Q: A lone phenylalanine is the only aromatic residue in a helical site on BLOC-1-related complex subunit 7, from Pancrustacea. How does a 93-residue minibinder meet that site?
Target: MPLFLASGNKQSKHKQTMASASSTSARTLFIDSKLRLADRVQVNVNNIASVARQINRGSKSSETLFHTAKNMALQEHAMENTEENLKKLQQNMTLLNQQFESIQRNALLLDEVKEQVRAMQR
Starting binder: SPSKLEQLKKKLGAKSNDELIEAFSKDPEKFKDAALEVVKDDPFVKAYTKHILGVAMFVFASEKKSKNPKNKEILEILVKAALKSLFIVLAAN

Modelled complex:
Amino acid sequence: MPLFLASGNKQSKHKQTMASASSTSARTLFIDSKLRLADRVQVNVNNIASVARQINRGSKSSETLFHTAKNMALQEHAMENTEENLKKLQQNMTLLNQQFESIQRNALLLDEVKEQVRAMQR
Amino acid sequence: SPSKLEQLKKKLGAKSNDELIEAFSKDPEKFKDAALEVVKDDPFVKAYTKHILGVAMFVFASEKKSKNPKNKEILEILVKAALKSLFIVLAAN
Repeated sequence: MPLFLASGNKQSKHKQTMASASSTSARTLFIDSKLRLADRVQVNVNNIASVARQINRGSKSSETLFHTAKNMALQEHAMENTEENLKKLQQNMTLLNQQFESIQRNALLLDEVKEQVRAMQR
Repeated sequence: SPSKLEQLKKKLGAKSNDELIEAFSKDPEKFKDAALEVVKDDPFVKAYTKHILGVAMFVFASEKKSKNPKNKEILEILVKAALKSLFIVLAAN
């Protein structure tokens, strides 16, 4: 969903725009990484089905098929680690967005304090 | 918010991925119905879940039919690999 940020002064608007663009780029890379993980999972699952069909037909030795099955288990472990890292990345992106929102709120508060100080100095 | 994997564990009363694997082995049709219910609101995840479950159930049926002990062991490894692939997809969503 496109977000239009039209508030604040030029500097505050510029920081919001850069933060929003950076957050959008990170979301895009995260979505792409999840799709690549899902595609990799699907390839491995198709390979599992292929090995099972080979067993059913008796087309390869049990020793070869056992080695193949072990390699698939190692690949599943590696994909599990990738999923864990993507989860950590998502948590970090959420935290960074919260910090950017706090910075933006503080900038708006500073502008209000400056206006009150100027009003008092008359 | 809880992942689809945590929702499936809750729905099947499983405390771990190993207990989910046990649940599949005891009643694969009940497991399939629970998994498809958990993902019904996301067509992308549902499509992957249906495919992976189809493979897992095929391999499980092949394991049950096999009379060769070495082949049964390999097919058991493959069932677990297929189920772990499902858990990765569900955990990511």

A: Binder helices 4 and 5 lie along it, with helix 5 covering that phenylalanine, the target's F66. Every structure and effect here is a computed prediction, not a measurement.

Q: Is the mutant with F44V and Y48Q in helix 4 and S85R in helix 5 an improvement over the start?

A: Yes, a predicted improvement, and it becomes the working design. V44 leaves target L35 and A38, while Q48 trades aromatic packing and a bond to target D39 for one to A38's backbone. Where serine hardly reached, R85 lies along target V41, V45, I48 and M79, hydrogen-bonds to N44 and M72's backbone, and pairs with E76. That reach may help, but no substitution is isolated.

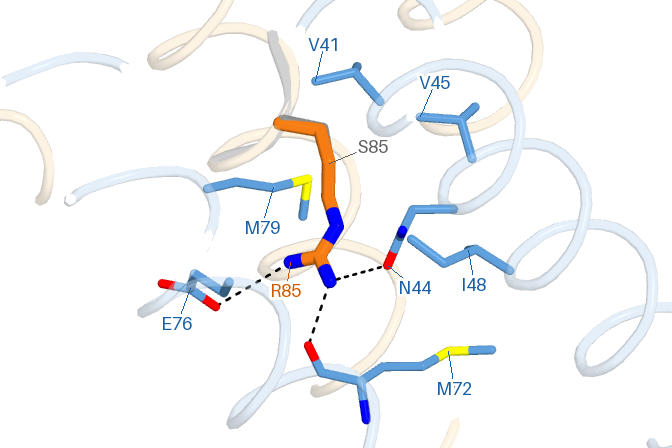
S85R near target N44, M72 and E76, with the old side chain gray, the new orange and target residues blue. Here and below, any dashes link polar atoms that lie close in one sampled model; only those that persist from model to model count as bonds in the text.

Q: How do L75F, R85Q and V89L, all in helix 5, alter the interaction?

A: They leave it essentially unaltered in the prediction. F75 covers target A52 and I55 as leucine did. Q85 keeps the bond to target N44 but loses the E76 salt bridge, and position 89 shifts from target V41 to A38.

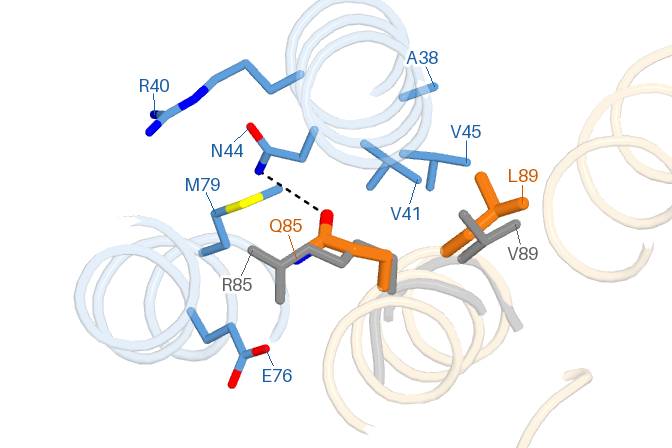
R85Q and V89L beside target A38, V41 and N44.

Q: Does the Q48E, A82V mutant retain less affinity than the working design?

A: No, its predicted affinity is about the same. E48 rests against target A38 without glutamine's backbone bond, while V82, in helix 5, reaches target I48, which alanine only grazed.

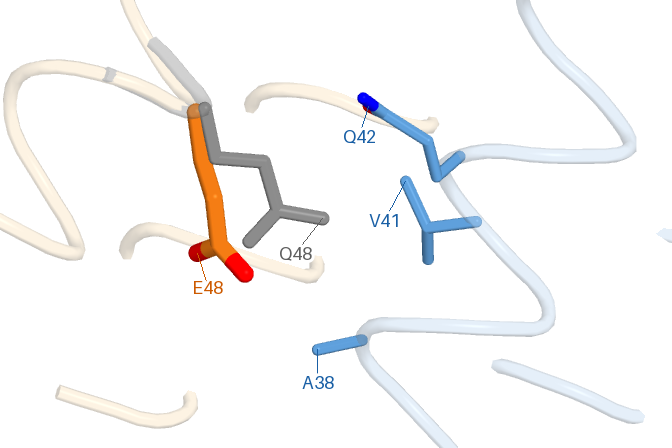
Q48E beside target A38, V41 and Q42.

Q: Claim: A81L with A92L, both in helix 5, makes a better binder. Agree or disagree?

A: Agree, it is predicted to bind better, and both carry forward. Each alanine scarcely met the target. L81 now covers target M72 and A73, while L92 meets E83 and L86 and bonds through its backbone to K34. Larger nonpolar side chains plausibly fill unused space.

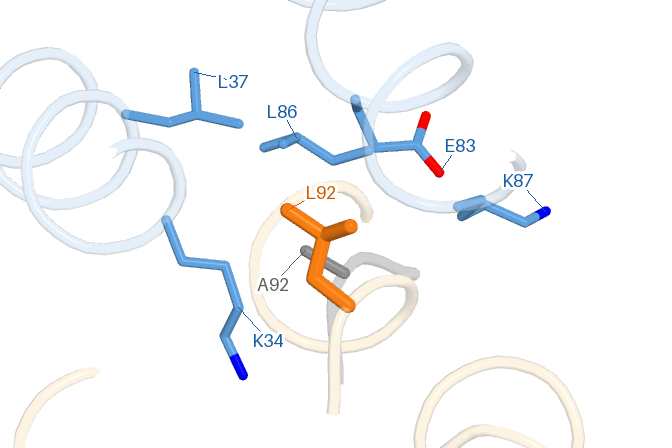
A92L near target K34, E83 and L86.

Q: Is the helix 5 mutant N71P, K84Q worth pursuing for binding?

A: No, it is expected to bind worse. Proline cannot supply asparagine's hydrogen bond to target S62 and draws away from I55. Q84 reduces a salt bridge with target E76 to a hydrogen bond. Either loss could matter.

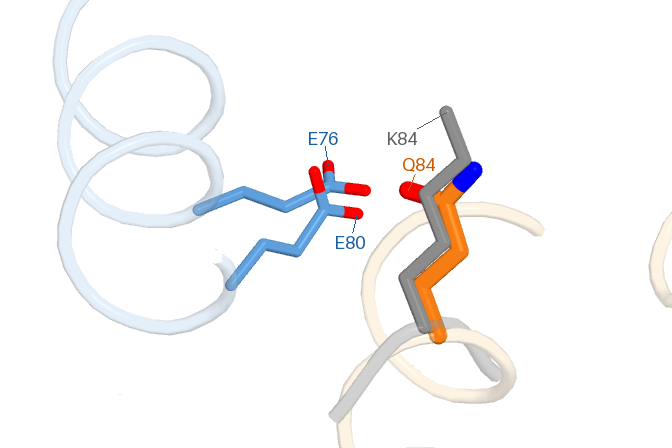
K84Q near target E76 and E80.

Q: Is N68Q, in a loop, with A82K and L92W a neutral change?

A: No, the prediction is strongly detrimental. Position 68 still just brushes target S62. K82 brings a charge against nonpolar target V45 and I48, a likely cost. W92 gives up target K34 and L86, lying instead on E83, E84 and K87.

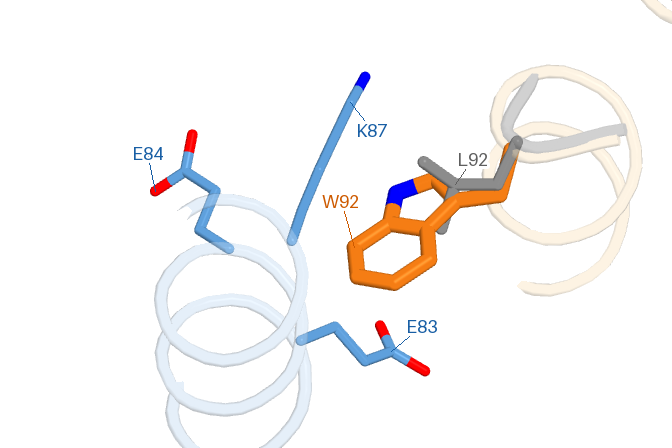
L92W near target E83, E84 and K87, with the old binder laid onto the new pose.

Q: Is L78V with L81F an improvement over the working design?

A: No, it is predicted to be on par. In mid-helix 5, the shorter V78 keeps target I48 but loses V51 and A52. F81 adds target I48 and A69 to leucine's partners, perhaps compensating.

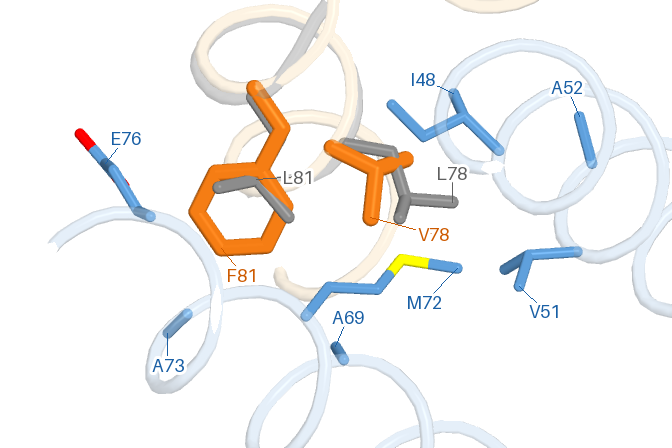
L81F and L78V among target I48, V51, A69 and M72.

Q: What do E73D and L78K, in helix 5, do to the interaction?

A: The modelled interaction is greatly diminished. D73 loses a marginal touch on target F66. K78 abandons the patch of target I48, V51 and A52 for M72, and binder I74 slips off target S62 and F66. A charge probably suits that nonpolar patch poorly.

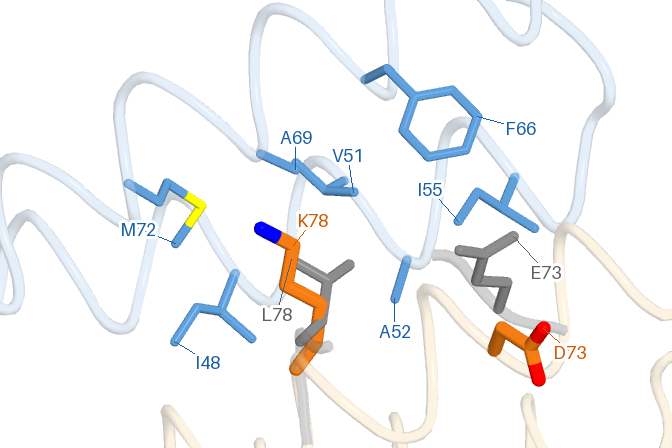
L78K and E73D with target I48, V51, F66 and M72.

Q: Does the F58Y, N71D mutant retain less affinity?

A: No, its computed affinity holds about level. In helix 4, Y58 stays on target A52 and R53, and its hydroxyl allows a bond to N56. D71, shaped like asparagine, preserves the contacts with target I55 and S62.

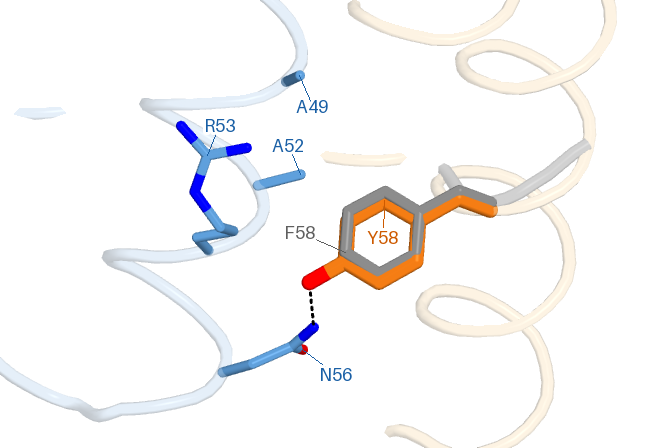
F58Y beside target A52, R53 and N56.

Q: Claim: K70G with R85K binds better than the working design. Agree?

A: Disagree; the predictions are about equal. Early in helix 5, glycine forfeits lysine's contacts with target S62 and F66. K85 lacks arginine's bonds to target N44 and M72 but keeps much of its packing, and takes over the E76 salt bridge from binder K84.

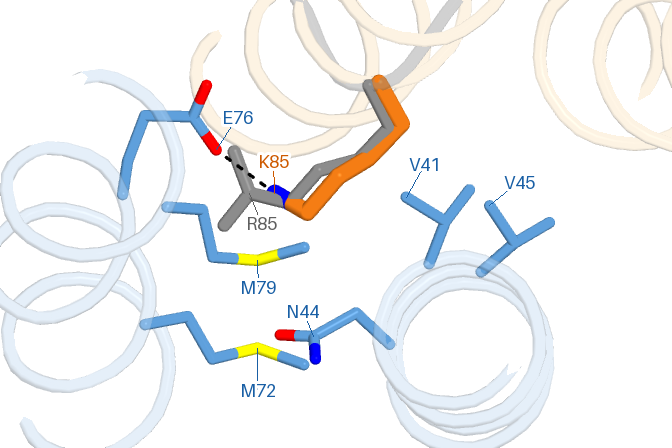
R85K near target V41, N44 and E76.

Q: Is V55H with L75F worth pursuing?

A: Not for binding, which is predicted to be about unchanged. H55, in helix 4, keeps valine's contacts with target V45 and A49 and adds a hydrogen bond to N46. F75 again matches leucine on target A52 and I55. An exposed hydrogen bond may gain little over one to water.

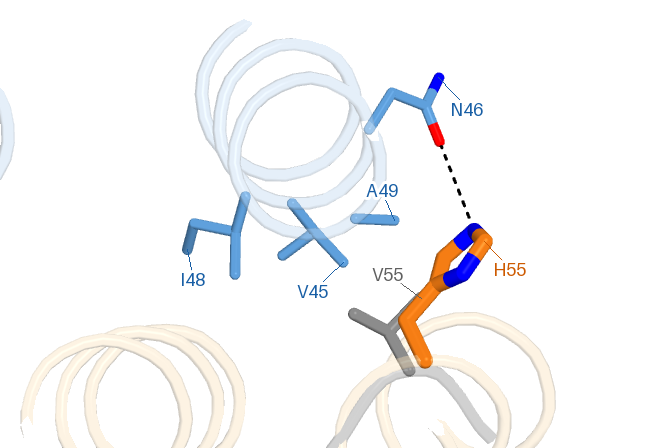
V55H beside target V45, N46 and A49.

Q: Is I74F with R85K neutral for binding?

A: Yes, roughly neutral as modelled. F74, in helix 5, keeps target I55 and L65 but exchanges S62 and F66 for A69, and binder N71 loses its bond to target S62. K85 again replaces arginine's hydrogen bonds with a salt bridge to target E76.

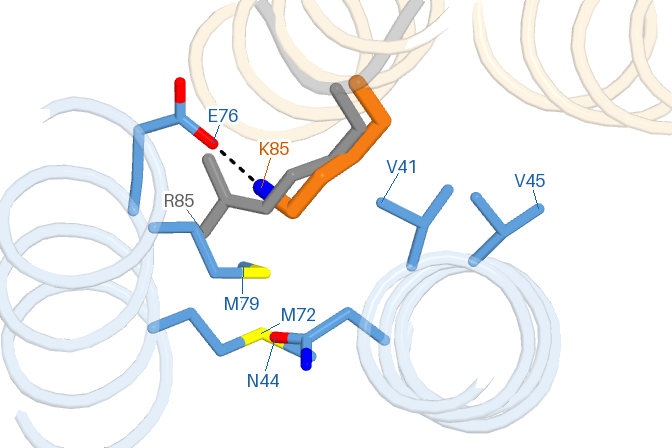
R85K with target V45, E76 and M79.

Q: Does N71S, L81Y, R85N improve on the working design?

A: No, it is a predicted step backward. S71 loses the bond to target S62 and most contact with I55. Y81 adds target E76 to leucine's partners, while N85 keeps only V41 and V45. Both this and the proline mutant suggest that asparagine's shape suits position 71, though neither isolates it.

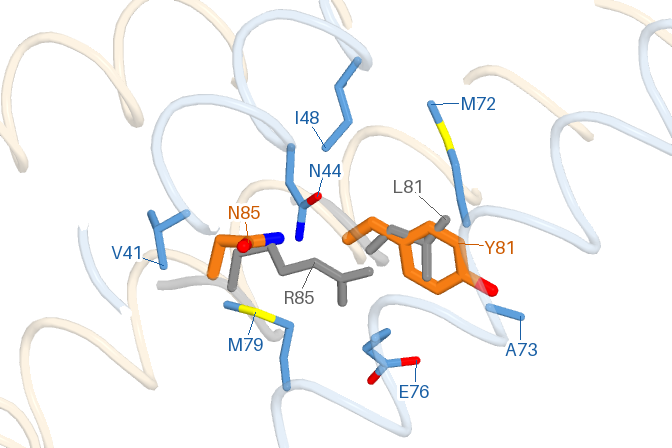
R85N and L81Y near target V41, M72 and E76.

Q: How do L78W, A82Y and L92Q alter the interaction?

A: It is sharply diminished in the prediction, and the binder cannot be placed reliably, so the new contacts are unknown. Leucine 78 and alanine 82 both faced target I48, where large rings may not fit. Glutamine also replaces the leucine that met target E83 and L86.

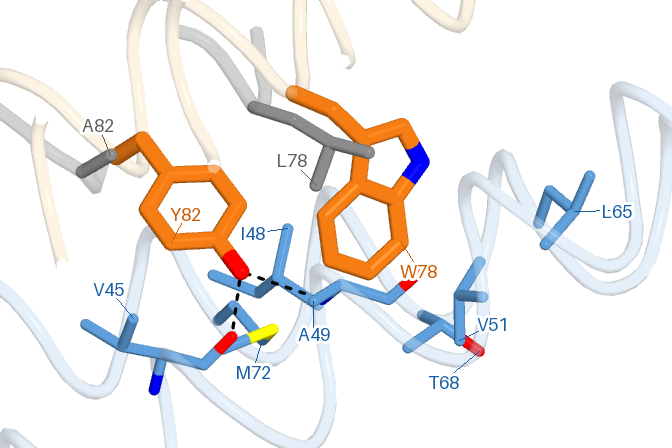
L78W and A82Y with target V45, I48 and V51.

Q: Does L78V with I88F retain less affinity?

A: No, about the same is expected. V78 again holds only target I48. Late in helix 5, F88 adds target V41 and E83 to isoleucine's L37 and M79, possibly offsetting that loss.

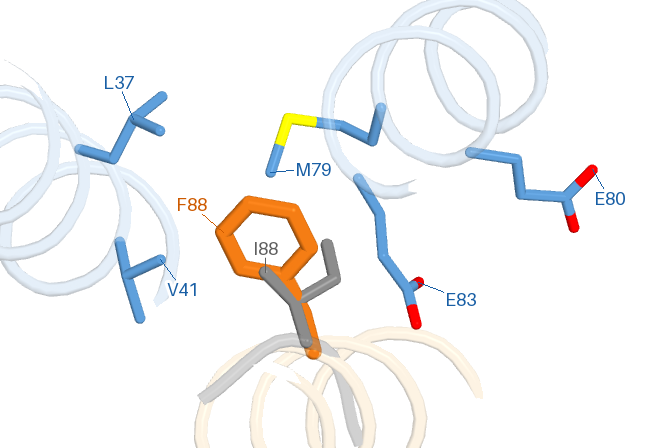
I88F among target L37, V41, M79 and E83.

Q: Claim: L81Y, A82I, R85W is a better binder. Agree?

A: Disagree; it is predicted to bind worse. Y81 extends to target E76 and I82 reaches I48. W85 packs broadly, from target V41 to M79, but lacks arginine's hydrogen bonds. Binder I74 leaves target S62 and F66, so the combined bulk may be displacing the helix.

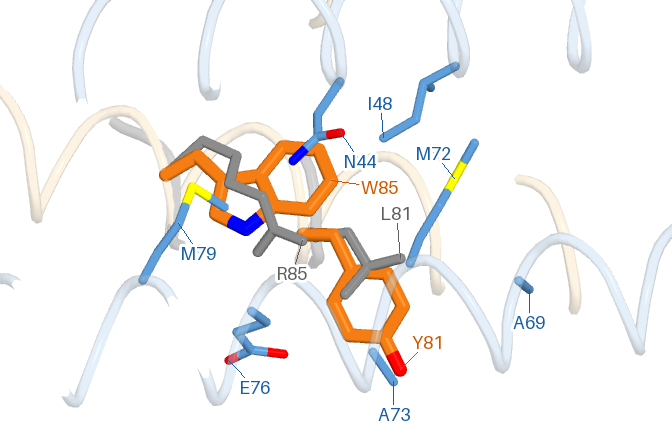
R85W and L81Y near target I48, M72 and M79.

Q: Is L78I with R85S worth pursuing?

A: Yes, it is predicted to bind better, and it becomes the working design. I78 keeps leucine's target I48, V51 and A52. S85 sheds arginine's broad contacts and simply hydrogen-bonds to target E76, while binder V55, L81 and I88 gain target I48, E76 and V41, respectively. The helices may settle more snugly, but the contacts do not clearly explain the gain.

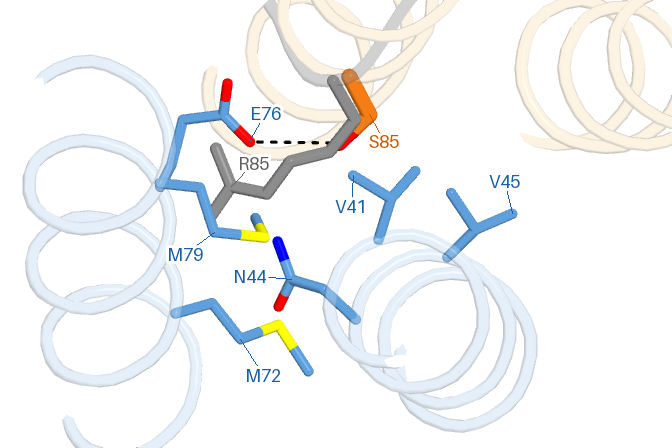
R85S near target V41, N44 and E76.

Q: Which design is best overall?

A: That last mutant, with a confidently modelled interface and far better predicted binding than the start. It carries F44V, Y48Q, L78I, A81L and A92L, with position 85 back to serine.
Final binder: SPSKLEQLKKKLGAKSNDELIEAFSKDPEKFKDAALEVVKDDPVVKAQTKHILGVAMFVFASEKKSKNPKNKEILEIIVKLALKSLFIVLALN

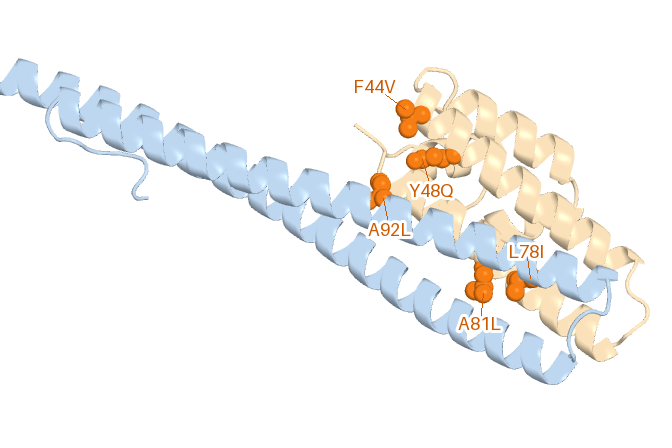
The final complex, with the target pale blue, the binder pale orange and side chains that differ from the start as orange spheres.

Q: What does this target want from a binder?

A: The predictions favor a nonpolar stripe on helix 5: I74 and L75 around target I55, I78 on I48, V51 and A52, L81 on M72 and A73, I88 on L37 and M79, and L92 near K34 and E83. Helix 4 adds I52, V55 and F58 along target V45 to R53.

Among polar positions, they favor asparagine or aspartate at binder 71, facing target S62, with binder H51 and S62 bonding to target N46 and N56. Position 85 accommodates serine, arginine, lysine or glutamine, so a salt bridge there looks optional.

They disfavor lysine or large rings at 78 and 82, and more tentatively proline or serine at 71, tyrosine at 81, asparagine or tryptophan at 85, and tryptophan or glutamine at 92. All of these come in combinations, so the blame on any one remains an inference.